Student: One leucine catches my eye in the target, CodY, a global transcriptional regulator from Bacillota. It lies on a strand just beyond a glycine-rich turn.

The target sequence is MVLGEYAATVIGMEILREKHSEVEKEARDKAAITMAINSLSYSEKEAIEHIFEELGGTEGLLIASKVADRVGITRSVIVNALRKLESAGVIESRSLGMKGTFIKVKKEKFLDELEKSK

The starting minibinder is SPISQSEIISLMWEYLDMLEQLEAEEAADGDADGDGDGEIEELKDLFAEVVTLAQQNKPNYVEAFEEFRERLRAALEAREAAQ

Backbone model:
Amino acid sequence: MVLGEYAATVIGMEILREKHSEVEKEARDKAAITMAINSLSYSEKEAIEHIFEELGGTEGLLIASKVADRVGITRSVIVNALRKLESAGVIESRSLGMKGTFIKVKKEKFLDELEKSK
Amino acid sequence: SPISQSEIISLMWEYLDMLEQLEAEEAADGDADGDGDGEIEELKDLFAEVVTLAQQNKPNYVEAFEEFRERLRAALEAREAAQ
């Protein structure tokens, strides 16, 4: 038995196992994202779109009252939308009280799926 | 090389944990009239400023970040020395 051929075969099988695991994770993430977006009302989805346009990326500081005033929606719509996304594991949030809310997207495909749902 | 805005924002997530721990330890000391209230609020103000400046790519975001780090470290060291 040629040890080099055996090692290459084992490495090839491990690479395929890793790719299969990544495909399963992507499917779970897409399902969670789709369910979360579908749970949003029209106003909540509009609010989320504006929030991430203001952030300009996947993480940053949000001042919910400023967004609500600018878009003409209530703070409660924003809070409920963020709560739904956080409950689905799509985002993480941390309050700084009156200074705002620090937001981080946890599922990297979220913004892509949000754009596709428009 | 200069730290990027995205690296700063990511580090601020970690520093938030430290800031919250500092706030909790100060509350547990039980002196409602203590001077620590003012410093924690100033640290929160600077935290928000750093993240905002980095989000907007303002030229002074690195300076604000270094000021926040230095002040947070000093506050944590002062707390440990008092224990």

How are edits to this binder judged?

Tutor: Each round is compared with the parent, the best design so far. All structures and binding outcomes here are computed predictions, not laboratory measurements.

Student: What does E41F do, in the binder's second helix?

Tutor: It is predicted to bind worse, so the start remains the parent. Neither design has a reliable placement on the target, leaving no contacts to explain the result.

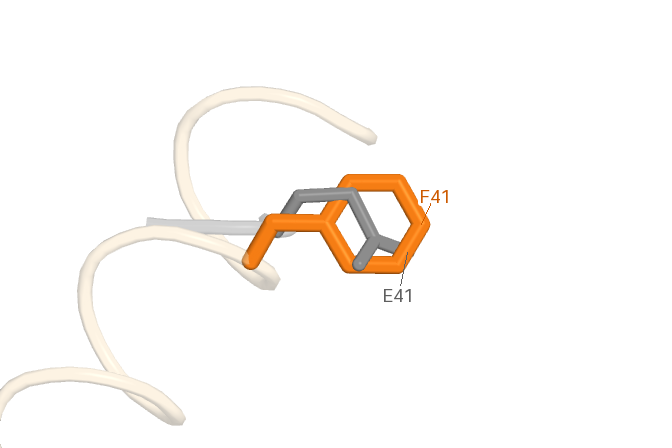
E41F, with the old binder laid onto the new pose and no target residue near enough to draw; close-ups show old side chains in gray, new ones in orange and target residues in blue. Only one of the repeated predictions is pictured each time, with dashes for its possible hydrogen bonds; a bond that most other predictions lack is treated as absent in the text.

Student: And W13R, in the first helix?

Tutor: That is inferior by the score and is dropped. A large aromatic side chain becomes a charged one, but the placement stays uncertain and the cause unclear.

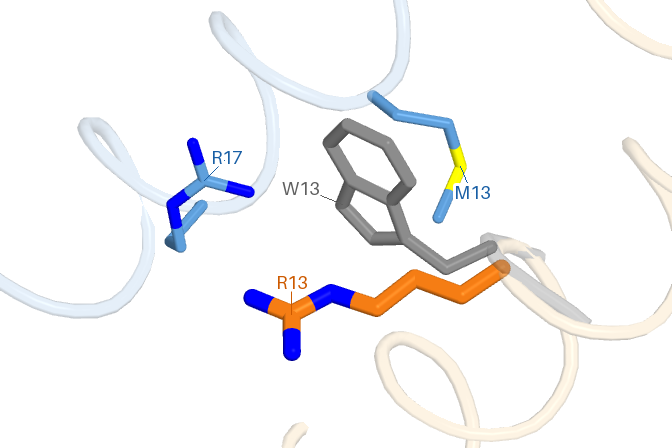
W13R near target M13 and R17, with the old binder laid onto the new pose.

Student: What about K44T, in the second helix?

Tutor: The score is essentially unchanged, so the parent stays. Trading lysine for the shorter, neutral threonine does not settle the pose.

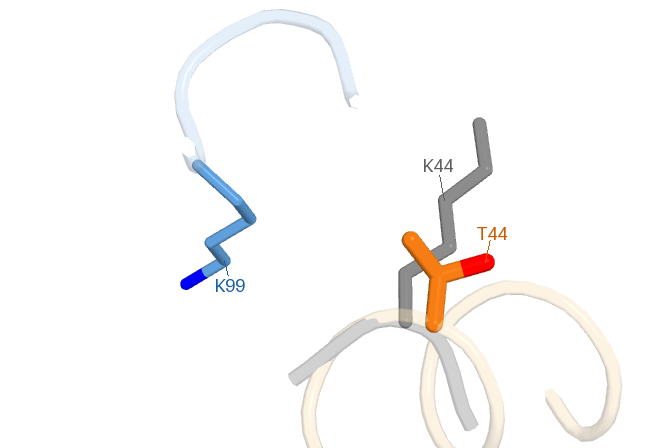
K44T with target K99.

Student: How does V51S fare, further along that helix?

Tutor: The modelled interface improves, making this the new parent. The binder now has a credible pose, with its S51 against target L61, the leucine you noticed. Perhaps the smaller side chain lets the helix approach the strand more closely.

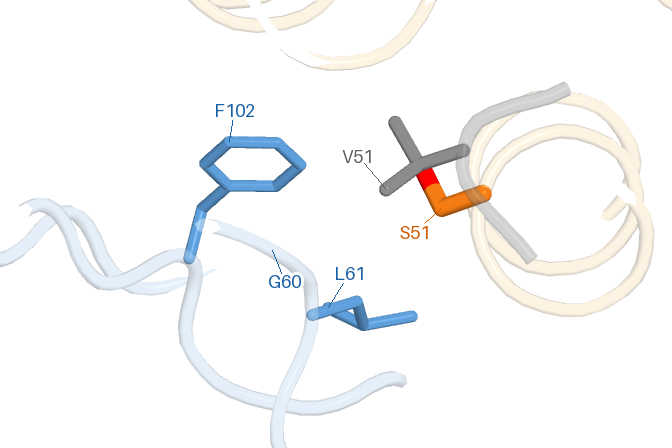
V51S with target G60, L61 and F102.

Student: One turn later, what happens with Q55E?

Tutor: It is predicted to bind far worse and is discarded. Binder Q55 rests against target G60 and L61 and hydrogen-bonds to the L61 backbone; with glutamate, the pose becomes unreliable. Glutamate has a similar shape but is charged and lacks the amide's donor hydrogens, which may be what this spot needs.

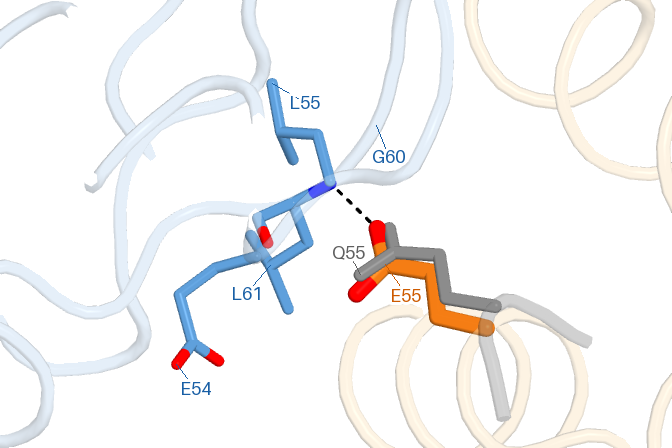
Q55E with target E54, L55, G60 and L61.

Student: And F47A, also in the second helix?

Tutor: This is expected to reduce affinity, so F47 stays. Its ring lies against target L96 and F102, and alanine leaves no dependable pose. A methyl group probably cannot cover that hydrophobic patch.

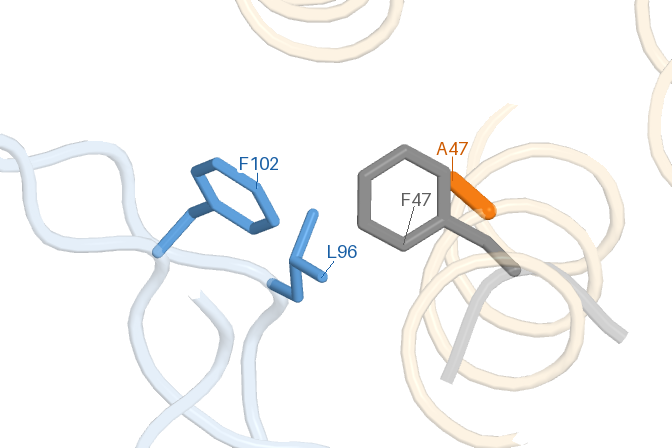
F47A with target L96 and F102.

Student: Suppose L16Y, E20D and Q55F come together?

Tutor: The modelled interface deteriorates sharply, and all are rejected. In the parent's first helix, L16 contacts target R94, L96 and F102, while E20 forms a salt bridge with R94. The edits enlarge the former, shorten the latter and remove binder Q55's amide. The pose is no longer trustworthy, but no single edit can be blamed.

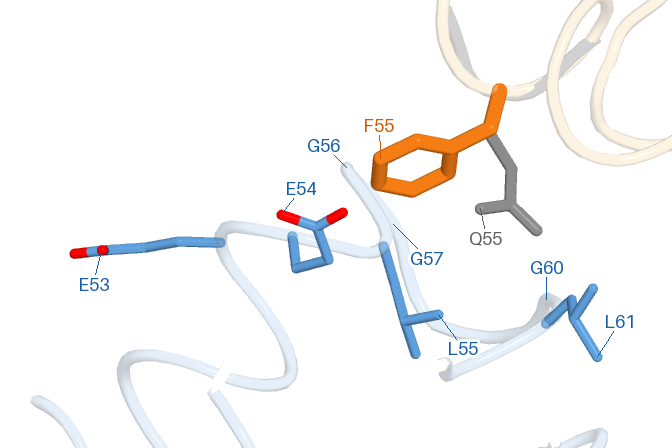
Q55F laid onto the parent's pose, with target E54, L55, G60 and L61 among the residues drawn.

Student: What about E20W, E41G and Q55W?

Tutor: The combination is far inferior by the score and is not kept. It gives up the salt bridge to target R94, a glancing contact with target K99 and the side-chain bond to target L61. Any of these losses, or the added bulk, might explain why no clear pose survives.

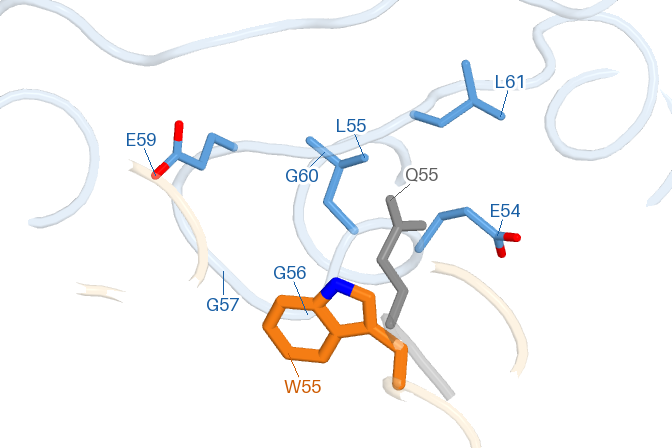
Q55W laid onto the parent's pose, with target E59, G60 and L61 among the residues drawn.

Student: What does S6R do, early in the first helix?

Tutor: It is predicted to bind far better and becomes the parent. Neither serine nor arginine touches the target consistently here, so the contacts do not explain the gain.

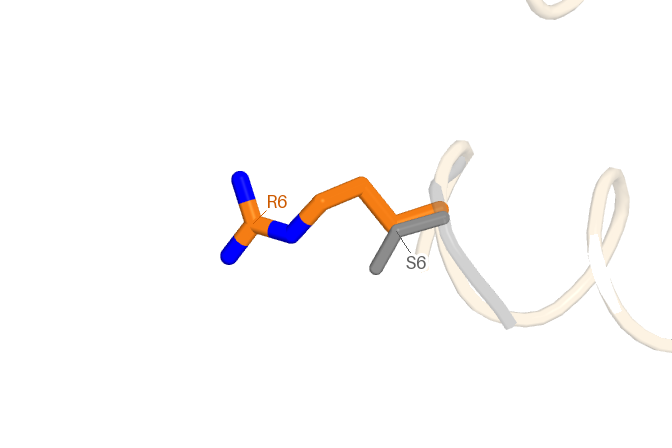
S6R, with no target residue near enough to draw.

Student: How about Q5P, E23K and T52I together?

Tutor: They are expected to enhance affinity, and all carry forward. Binder positions 5 and 23, in the first helix, have no lasting target contact before or after. In the second helix, T52 only grazes target L61, whereas I52 nestles against L61 and I63. Isoleucine suits those hydrophobic neighbours, though its contribution is not isolated. Meanwhile, binder W13 loses contact with target I103.

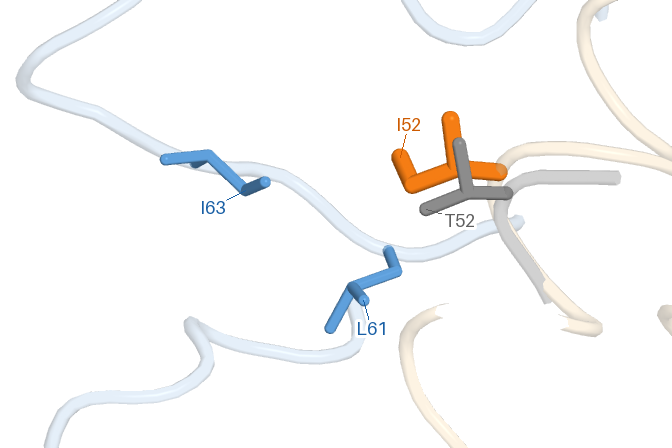
T52I with target L61 and I63.

Student: And D33G, in a binder loop?

Tutor: It is predicted to be very harmful, so the parent stands. Neither residue makes steady contact with the target, yet the pose shifts and binder L16 leaves target F102. A more flexible loop might alter how the helices sit, but that is conjecture.

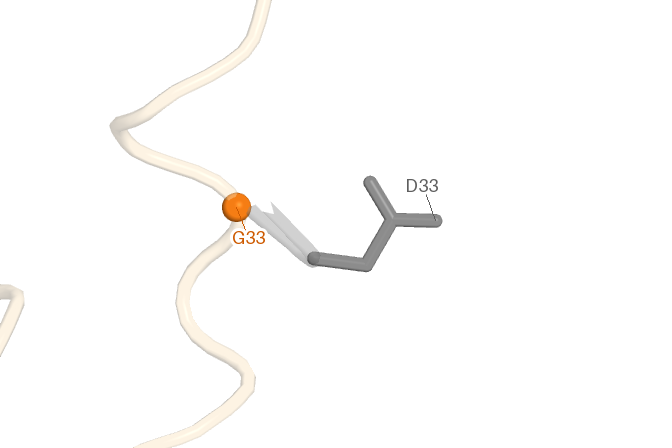
D33G, with the old binder laid onto the new pose and no target residue near enough to draw.

Student: What comes of A48P, within the second helix?

Tutor: The modelled interface deteriorates greatly, and the edit is dropped. Binder A48 sits against target K99; with proline, the placement becomes uncertain. Proline lacks the backbone NH that a helix uses for hydrogen bonding, so it probably distorts this contact surface.

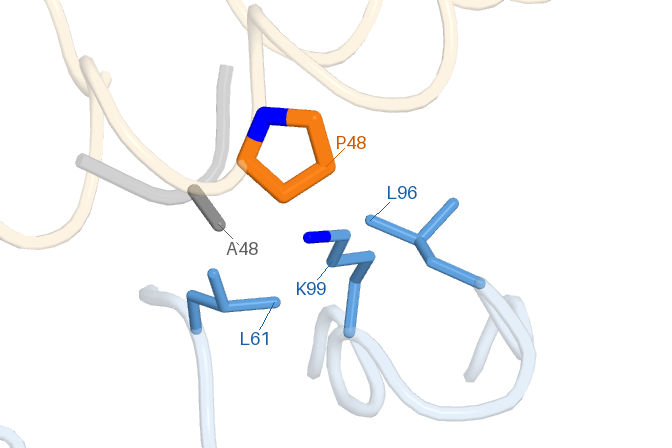
A48P with target L61, L96 and K99.

Student: What about Q55N?

Tutor: It is predicted to bind much worse, so glutamine stays. Its contact with target G60 and bond to the L61 backbone give way to an unreliable pose. Asparagine keeps the amide but is one carbon shorter. Taken with Q55E, this suggests that both reach and chemistry matter.

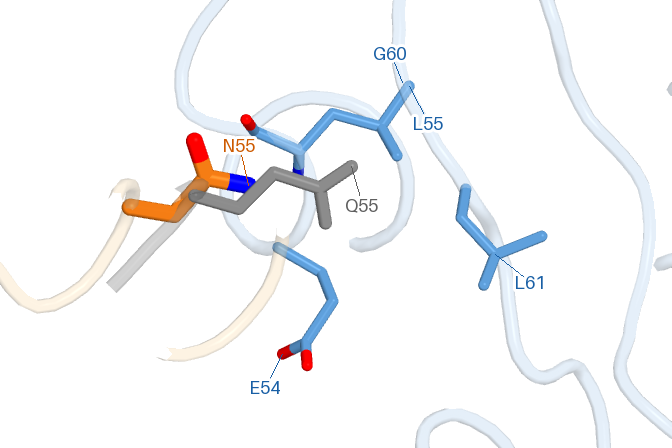
Q55N laid onto the parent's pose, with target E54, L55, G60 and L61.

Student: How does E41F fare on the current parent?

Tutor: It is again inferior by the score and is rejected. Both side chains merely brush target K99, and binder W13 regains contact with target I103. Those contacts do not explain the loss, although removing a negative charge near a lysine could contribute.

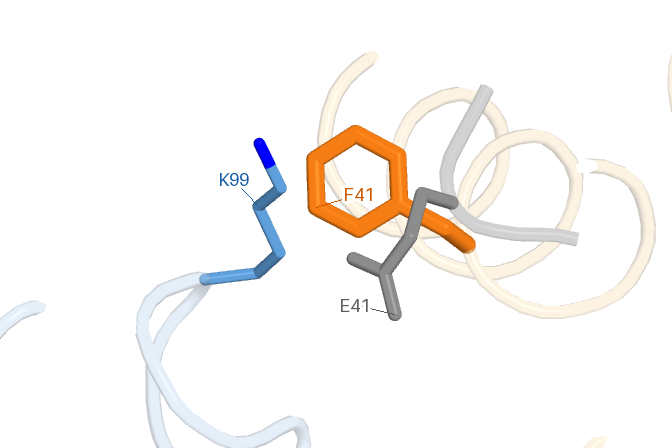
E41F with target K99.

Student: And A48V?

Tutor: This is predicted to be helpful and becomes the parent. Where alanine touches target K99, valine meets target L61, plausibly adding hydrophobic packing while keeping the backbone NH that proline lacks. Elsewhere, binder R6 gains a hydrogen bond to the backbone of target G56, and binder W13 gains a backbone hydrogen bond with target R94.

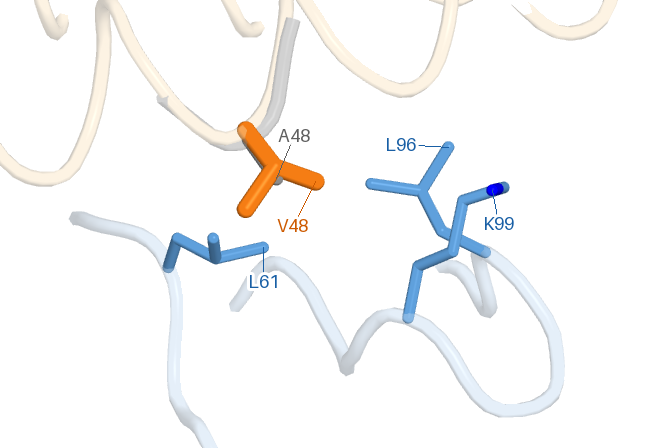
A48V with target L61, L96 and K99.

Student: What happens with G34A, N60Q and A78E?

Tutor: Together they are expected to reduce affinity substantially, and none is kept. The first two lie in binder loops and the other in its third helix. None of these positions touches the target steadily in the parent, so the contacts do not explain why the pose becomes doubtful.

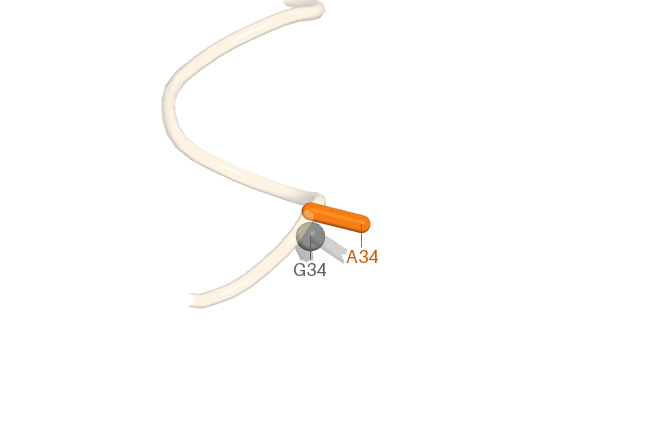
G34A laid onto the parent's pose, with no target residue near enough to draw.

Student: Which design is best overall?

Tutor: The one carrying Q5P, S6R, E23K, A48V, V51S and T52I. It has a confident modelled interface and is predicted to bind far better than the start.

Its sequence is SPISPREIISLMWEYLDMLEQLKAEEAADGDADGDGDGEIEELKDLFVEVSILAQQNKPNYVEAFEEFRERLRAALEAREAAQ

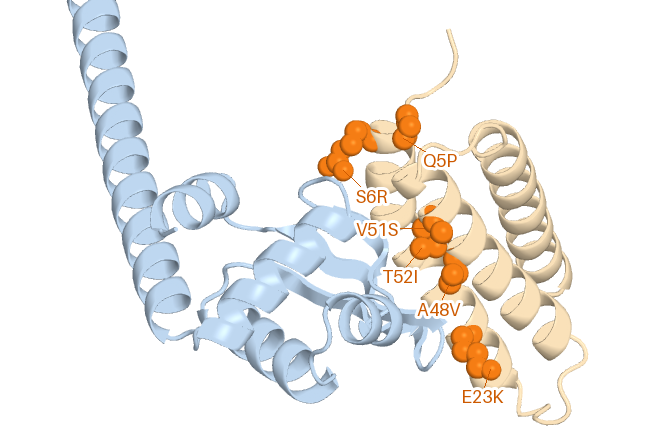
The final complex, with the target pale blue, the binder pale orange and side chains that differ from the start as orange spheres.

Student: So what does this target want from a binder?

Tutor: The predictions favor two helices laid against its strands. Around target L61, the binder's second helix supplies hydrophobic V48 and I52, a small S51, and Q55, whose amide reaches the backbone. Binder F47 and L16 cover target L96 and F102, with I9, M12 and W13 also meeting F102.

Acidic side chains complement the nearby positive charges: binder D17 and E20 pair with target R94, and binder E41 and D45 with target K99, though most are not tested alone. Arginine is favored at binder position 6, where it ultimately reaches the target G56 backbone.

The predictions argue against replacing binder Q55, shrinking F47, or introducing proline at 48, phenylalanine at 41 or arginine at 13. They also counsel care away from the interface, since even the loop edit D33G shifts the modelled pose.